The target was a DUF4298 domain-containing protein from Flavobacterium.

Target sequence: MDFQSLAGNINVDSYYYNFNVLNRKKILYTDIIKENKIQVLLKKCNTILKDRLDELLSENKTELEDSDIYQSLIHSKRIFEKENLNVFSIQEKGIEYVFNYGFPNVMFAIENNIFISYNDLETILKDDFKEKINMR

Starting binder sequence: MSIEFKFKLEKKKNVTHLSIFDGDKEVILIVVFKYDKKKLLELVKELFKENKEDFEKQGIDKEVIKELLKFIKEEE

A model of the two together, with the target as the first chain:
Amino acid sequence: MDFQSLAGNINVDSYYYNFNVLNRKKILYTDIIKENKIQVLLKKCNTILKDRLDELLSENKTELEDSDIYQSLIHSKRIFEKENLNVFSIQEKGIEYVFNYGFPNVMFAIENNIFISYNDLETILKDDFKEKINMR
Amino acid sequence: MSIEFKFKLEKKKNVTHLSIFDGDKEVILIVVFKYDKKKLLELVKELFKENKEDFEKQGIDKEVIKELLKFIKEEE
């Protein structure tokens, strides 16, 4: 076990399985998100994450100014990419994504989950998925 | 390990969540659009068979799955 793994990194990753139980098909992000709206969704997620990182700095300036991980995150144009869309859970009122910042410990109170409401996803979601969640 | 897994079934209006917890950590989440007890039982068996390595990495073996199936059967 390396030093970056100390706080919670010995835990095995959580596994999320989204299914339509009636036809027993696994639901992929490509089944719920319009292809031409993927970049719009990525921008929304990146904005949320960057806002959280900015807030984290305001609360932890001394510790974060010298953090290579933090500096790498804040200086990247995009930290949430298309492959991050593969890990999600379908909630009653929205979709929840997950982002791992890579911080080596639990000293920072920053949210890993990205919840986006169905109302905020309205133009992004495929129509047949909207019917399944009884949107409107 | 002597850690006891906990199960949770949440039947909401549009989705149903079936969770397996190891302590406070949700290690498996199964989300289905519509609750159907018989079909959910079949799905769990099939998921374990098809994803056995993922489940076993969490310490979830056939005996834990039997307990999960019993839990689902006993839910009203």

Every structure and outcome here came from computational prediction, and no binding was measured.

The first variant, D54E in the binder's first helix, left predicted binding about the same. Like aspartate, glutamate lay against target Y15 and hydrogen-bonded to target Y17, so the extra methylene added nothing evident. The starting design remained the reference, the best design so far and the basis for the next variant.

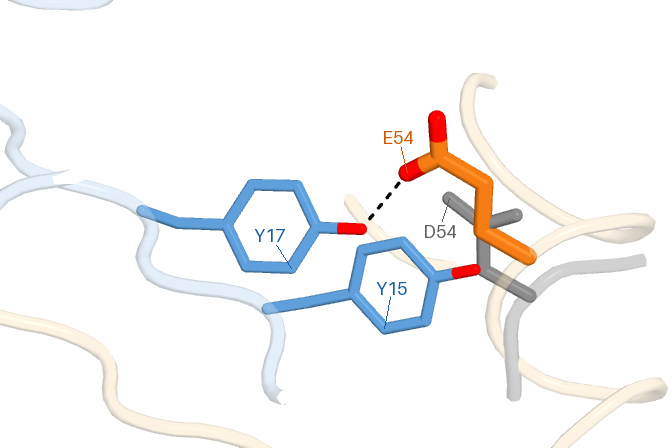
D54E beside target Y15 and Y17, with the old side chain in gray, the new one in orange and target residues in blue. Only one of the repeated predictions is pictured each time, with dashes for its possible hydrogen bonds; only those that persist from model to model count as bonds in the text.

K12V with L40K was expected to hurt and was dropped. Binder K12, in a loop, had rested against target E92, while L40, in the first helix, only grazed target V21. The variant could not be placed on the target with confidence, leaving no contacts to show which replacement mattered.

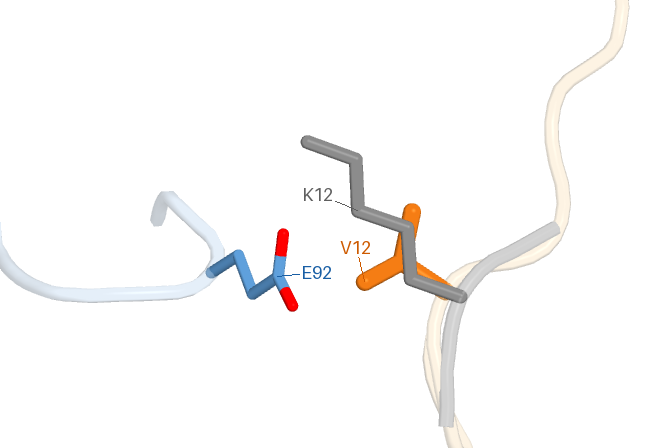
K12V and target E92.

E26Q, V31A and F33L, all in the binder's third strand, made predicted binding much stronger and gave a new reference. This strand paired with a target strand, extending the sheet. Q26 kept a backbone hydrogen bond to target S14, and A31 kept those to Y17 and F19 while giving up valine's contacts with N18 and I90. L33 retained phenylalanine's contacts with target I27, I90, F129 and K132, lost N20, and gained a backbone bond to F19. Smaller side chains may have let the strands pair more fully, though no single replacement could be credited.

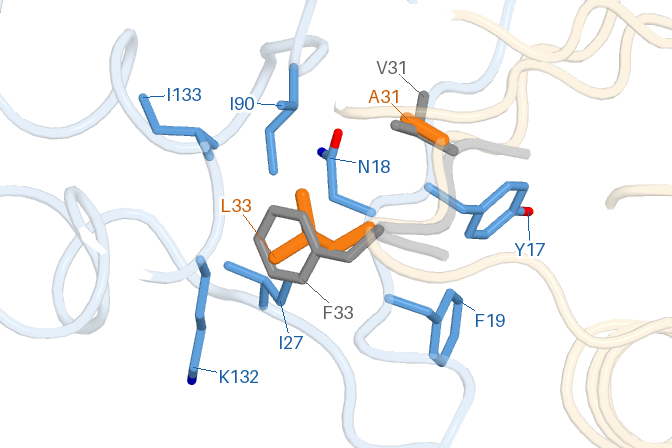
F33L and V31A among target Y17, N18, F19, I27, I90, K132 and I133.

The calculation favored N51E, in the first helix, and it was carried forward. Glutamate preserved the contact with target Y17 and added a salt bridge to target K26, which neutral asparagine could not form. That charge pair was the likeliest source of the gain, although binder D54 also recovered a hydrogen bond to Y17 lost in the preceding variant.

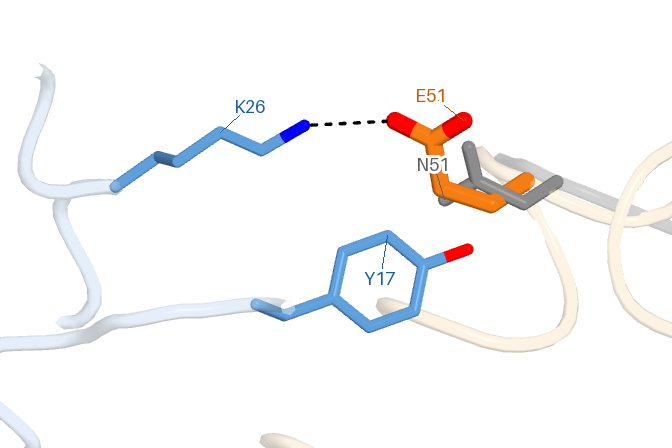
N51E with target Y17 and K26.

Q26N with L29Y, both in the third strand, was computed to be roughly neutral and was not kept. Both positions held their backbone bonds, and tyrosine touched target S14 as well as leucine's partner, Y16. The additional surface apparently brought no net benefit.

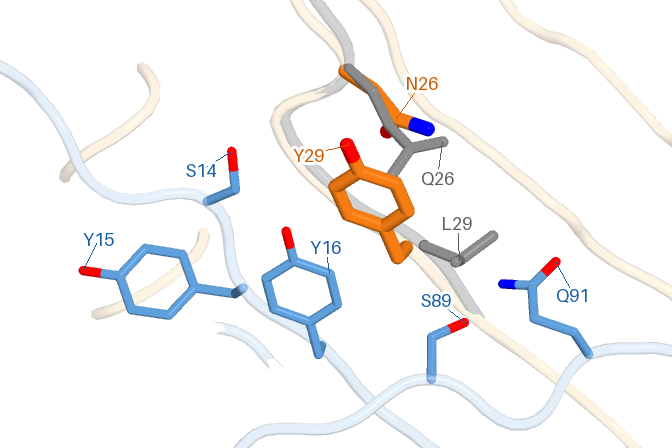
L29Y and Q26N near target S14, Y15, Y16, S89 and Q91.

Q26F and L33S in the third strand, with L43F in the first helix, made the binder far less likely to bind, by the model, and were discarded. No reliable complex emerged. Serine would poorly replace leucine against target I27 and I90, but the new phenylalanines might also have been responsible, one at the position bonded to target S14 and the other facing F19.

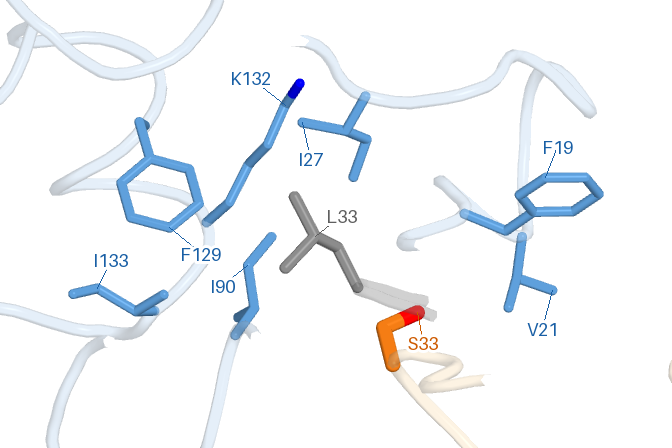
L33S and target F19, V21, I27, I90, F129, K132 and I133.

Predicted binding was weaker with N14F and D54E, so the reference stood. In its loop, binder N14 had hydrogen-bonded to the backbone of target E92 and I133. Phenylalanine touched both and reached Y118, but its ring could not supply those bonds. E54 also lost the bond to target Y17. Since D54E alone had been neutral in the starting design, suspicion fell mainly on N14F.

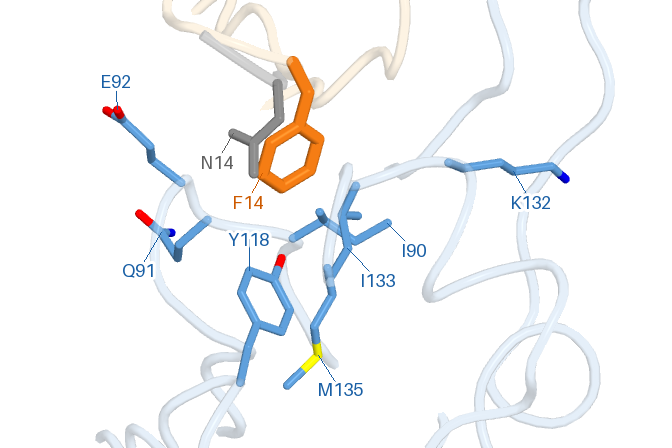
N14F near target I90, Q91, E92, Y118, K132, I133 and M135.

V32T in the third strand and E42K in the first helix were together expected to help, and this variant became the reference. Threonine touched target V21 as valine had, while K42 traded a salt bridge with target R24 for contact between like charges, ordinarily a poor exchange. Binder N14 and V15 gained hydrogen bonds to target E92, but a neutral variant had gained these too. The contacts did not explain the improvement.

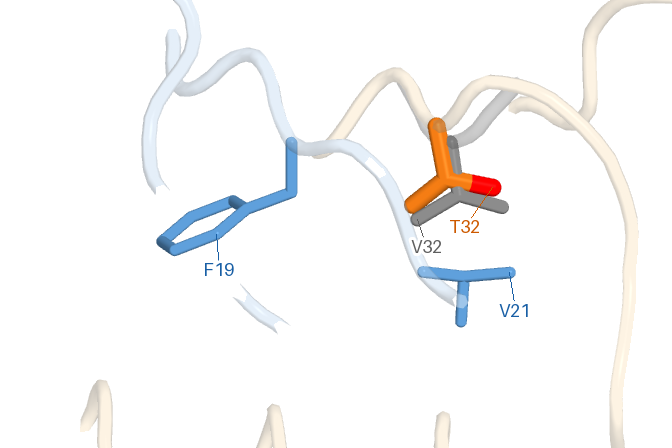
V32T beside target F19 and V21.

V27I with D54E made little difference to predicted binding and was set aside. Binder position 27, in the third strand, bonded to target Y15 through its backbone, which isoleucine did equally well. E54 again lacked the hydrogen bond to target Y17, at no apparent cost.

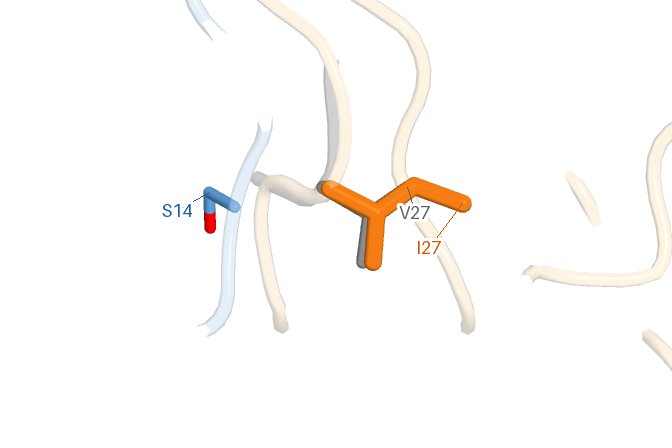
V27I and target S14.

The combination of L29F, L33F and D54E was computed to be strongly unfavorable and was rejected. F29 kept its strand pairing and added target S89. F33 touched more of the target than leucine, adding N20 and I90, yet lost its backbone bonds to F19 and V21. E54 lost its bond to target Y17, and binder E51 its salt bridge, although T32 picked up bonds to the target backbone. With tyrosine at 29 and glutamate at 54 tolerated earlier, the likeliest explanation was that a ring at 33 disturbed the end of the paired strand.

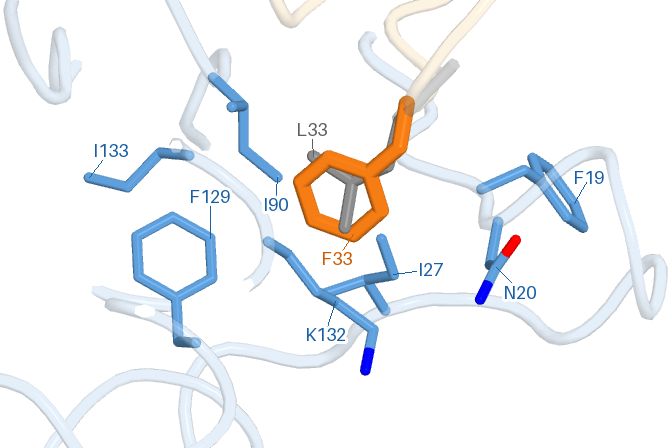
L33F among target F19, N20, I27, I90, F129, K132 and I133.

The calculation was indifferent to K57E, in the first helix, and it was not adopted. Lysine had only brushed target Y15, whereas glutamate hydrogen-bonded to it and touched target V12. At this probably exposed edge, a new bond may have been worth little more than the bonds to water it displaced.

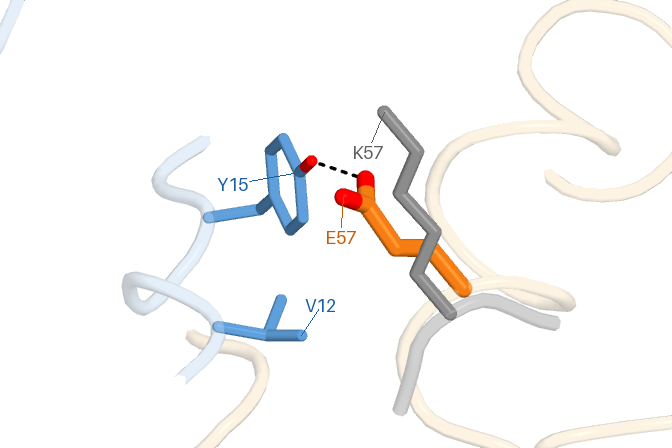
K57E with target V12 and Y15.

Pairing K13G with K57E left predicted binding essentially unchanged, and the reference with it. Binder K13, in the loop, had made only glancing contact with target E92 and N134, so glycine removed little. E57 again engaged target V12 and Y15, while binder N14 lost hydrogen bonds to E92 without an evident penalty.

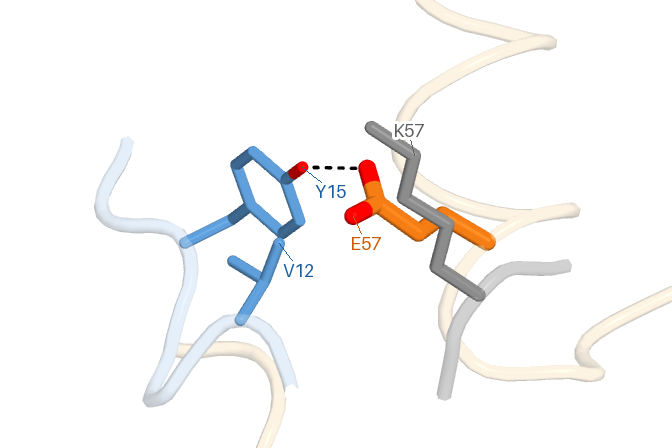
K57E beside target V12 and Y15 in the variant also carrying K13G.

A31M, K42R and L47I were strongly disfavored by the calculation and went no further. In the first helix, R42 still faced the like charge of target R24, and I47 still met Y17 and F19. In the third strand, methionine added contact with target N18, while nearby binder L33 lost its backbone bond to V21 and its contact with F129. Bulk at 31 may have pushed the strand out of place, consistent with the earlier gain involving alanine, but its effect was not isolated.

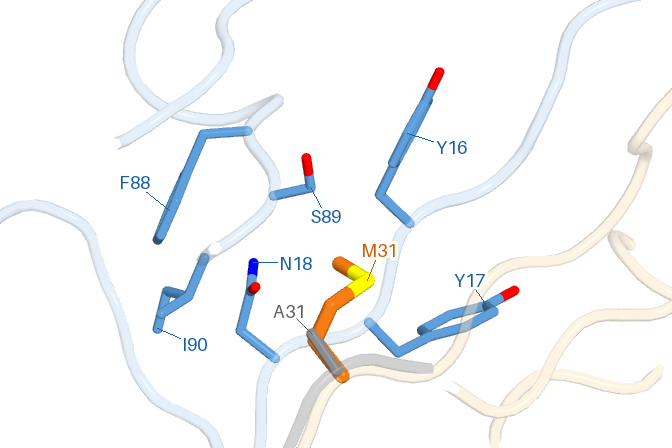
A31M amid target Y16, Y17, N18, F88, S89 and I90.

V27A, in the third strand, was expected neither to help nor to hurt and was not retained. The backbone bond to target Y15 survived, as it had with isoleucine, suggesting that side-chain size mattered little here.

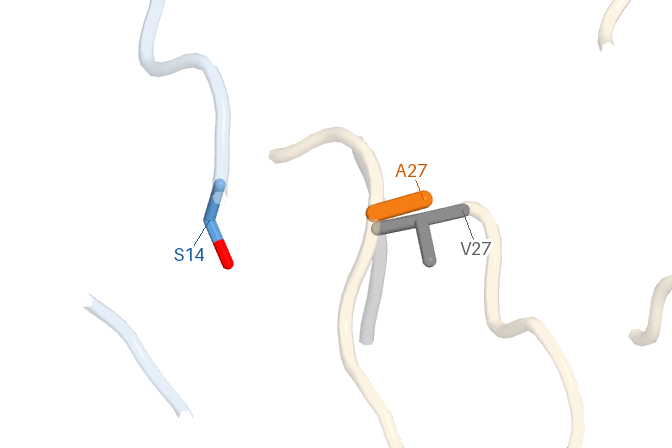
V27A and target S14.

With L43I and D54E, both in the first helix, the binder was about as likely to bind, by the model, and the reference stayed. Isoleucine kept leucine's contacts with target F19 and R24 and added V21, while E54 touched Y15 without bonding to Y17. Either aliphatic side chain seemed to suit position 43.

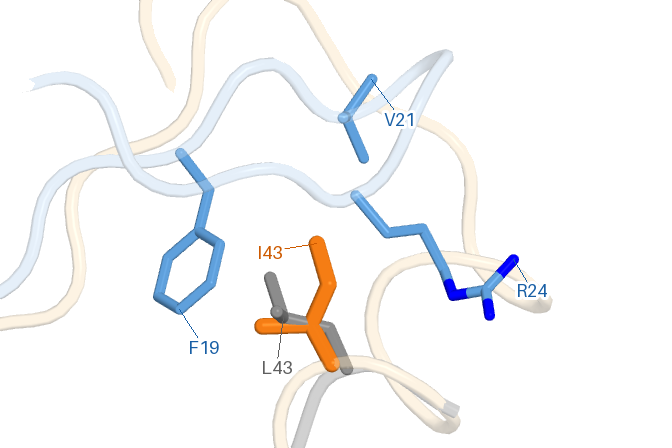
L43I against target F19, V21 and R24.

K39V, also in the first helix, had no clear effect on predicted binding and was left out. Lysine had touched target V21 and L22 and hydrogen-bonded to the L22 backbone. Valine touched V21 and R24 instead, so that bond appeared dispensable.

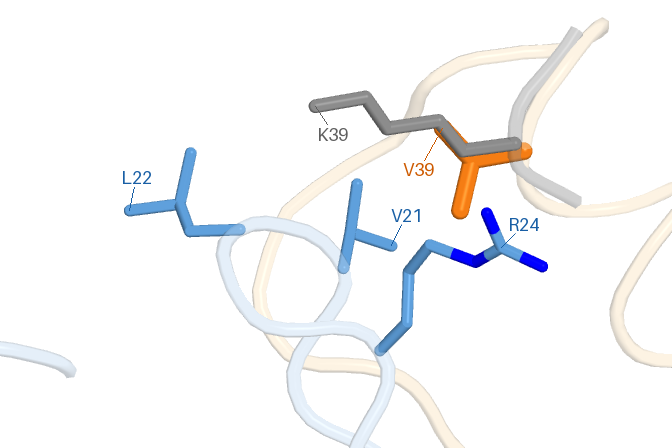
K39V near target V21, L22 and R24.

The best design carried E26Q, V31A, V32T, F33L, E42K and N51E. Its interface was modelled with confidence, and its predicted binding was far stronger than that of the starting design.

Final binder sequence: MSIEFKFKLEKKKNVTHLSIFDGDKQVILIATLKYDKKKLLKLVKELFKEEKEDFEKQGIDKEVIKELLKFIKEEE

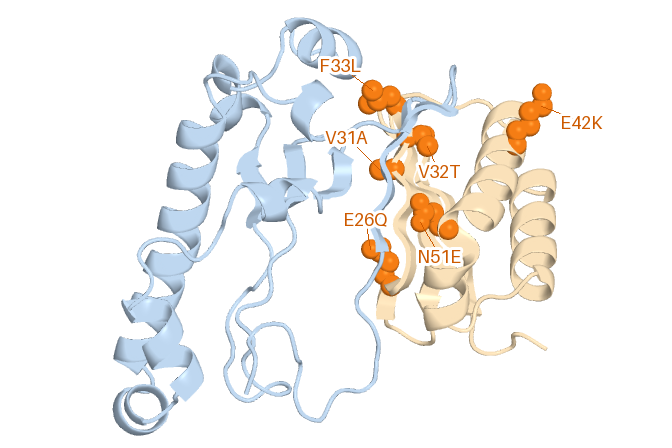
The final complex, with the target in pale blue, the binder in pale orange and side chains that differ from the start as orange spheres.

Overall, the predictions favored a binder whose residues 26 to 33 paired backbone to backbone with target S14 to V21. They preferred a small side chain at binder position 31 and leucine at 33, against target I27, F129 and K132. Variants with methionine at 31, or phenylalanine or serine at 33, fared much worse, though always alongside other replacements.

In the binder's helix, the favored design placed aliphatic residues at 43 and 47 against target F19, and glutamate at 51 to touch Y17 and pair with K26, the only gain traced to a single replacement. In the loop, the calculations supported a hydrogen-bonding residue over an aromatic one at 14, near target E92 and I133. Binder positions 27, 39, 54 and 57 tolerated the replacements tried, and extra contacts were no reliable guide to stronger predicted binding, particularly when they came at the expense of strand pairing.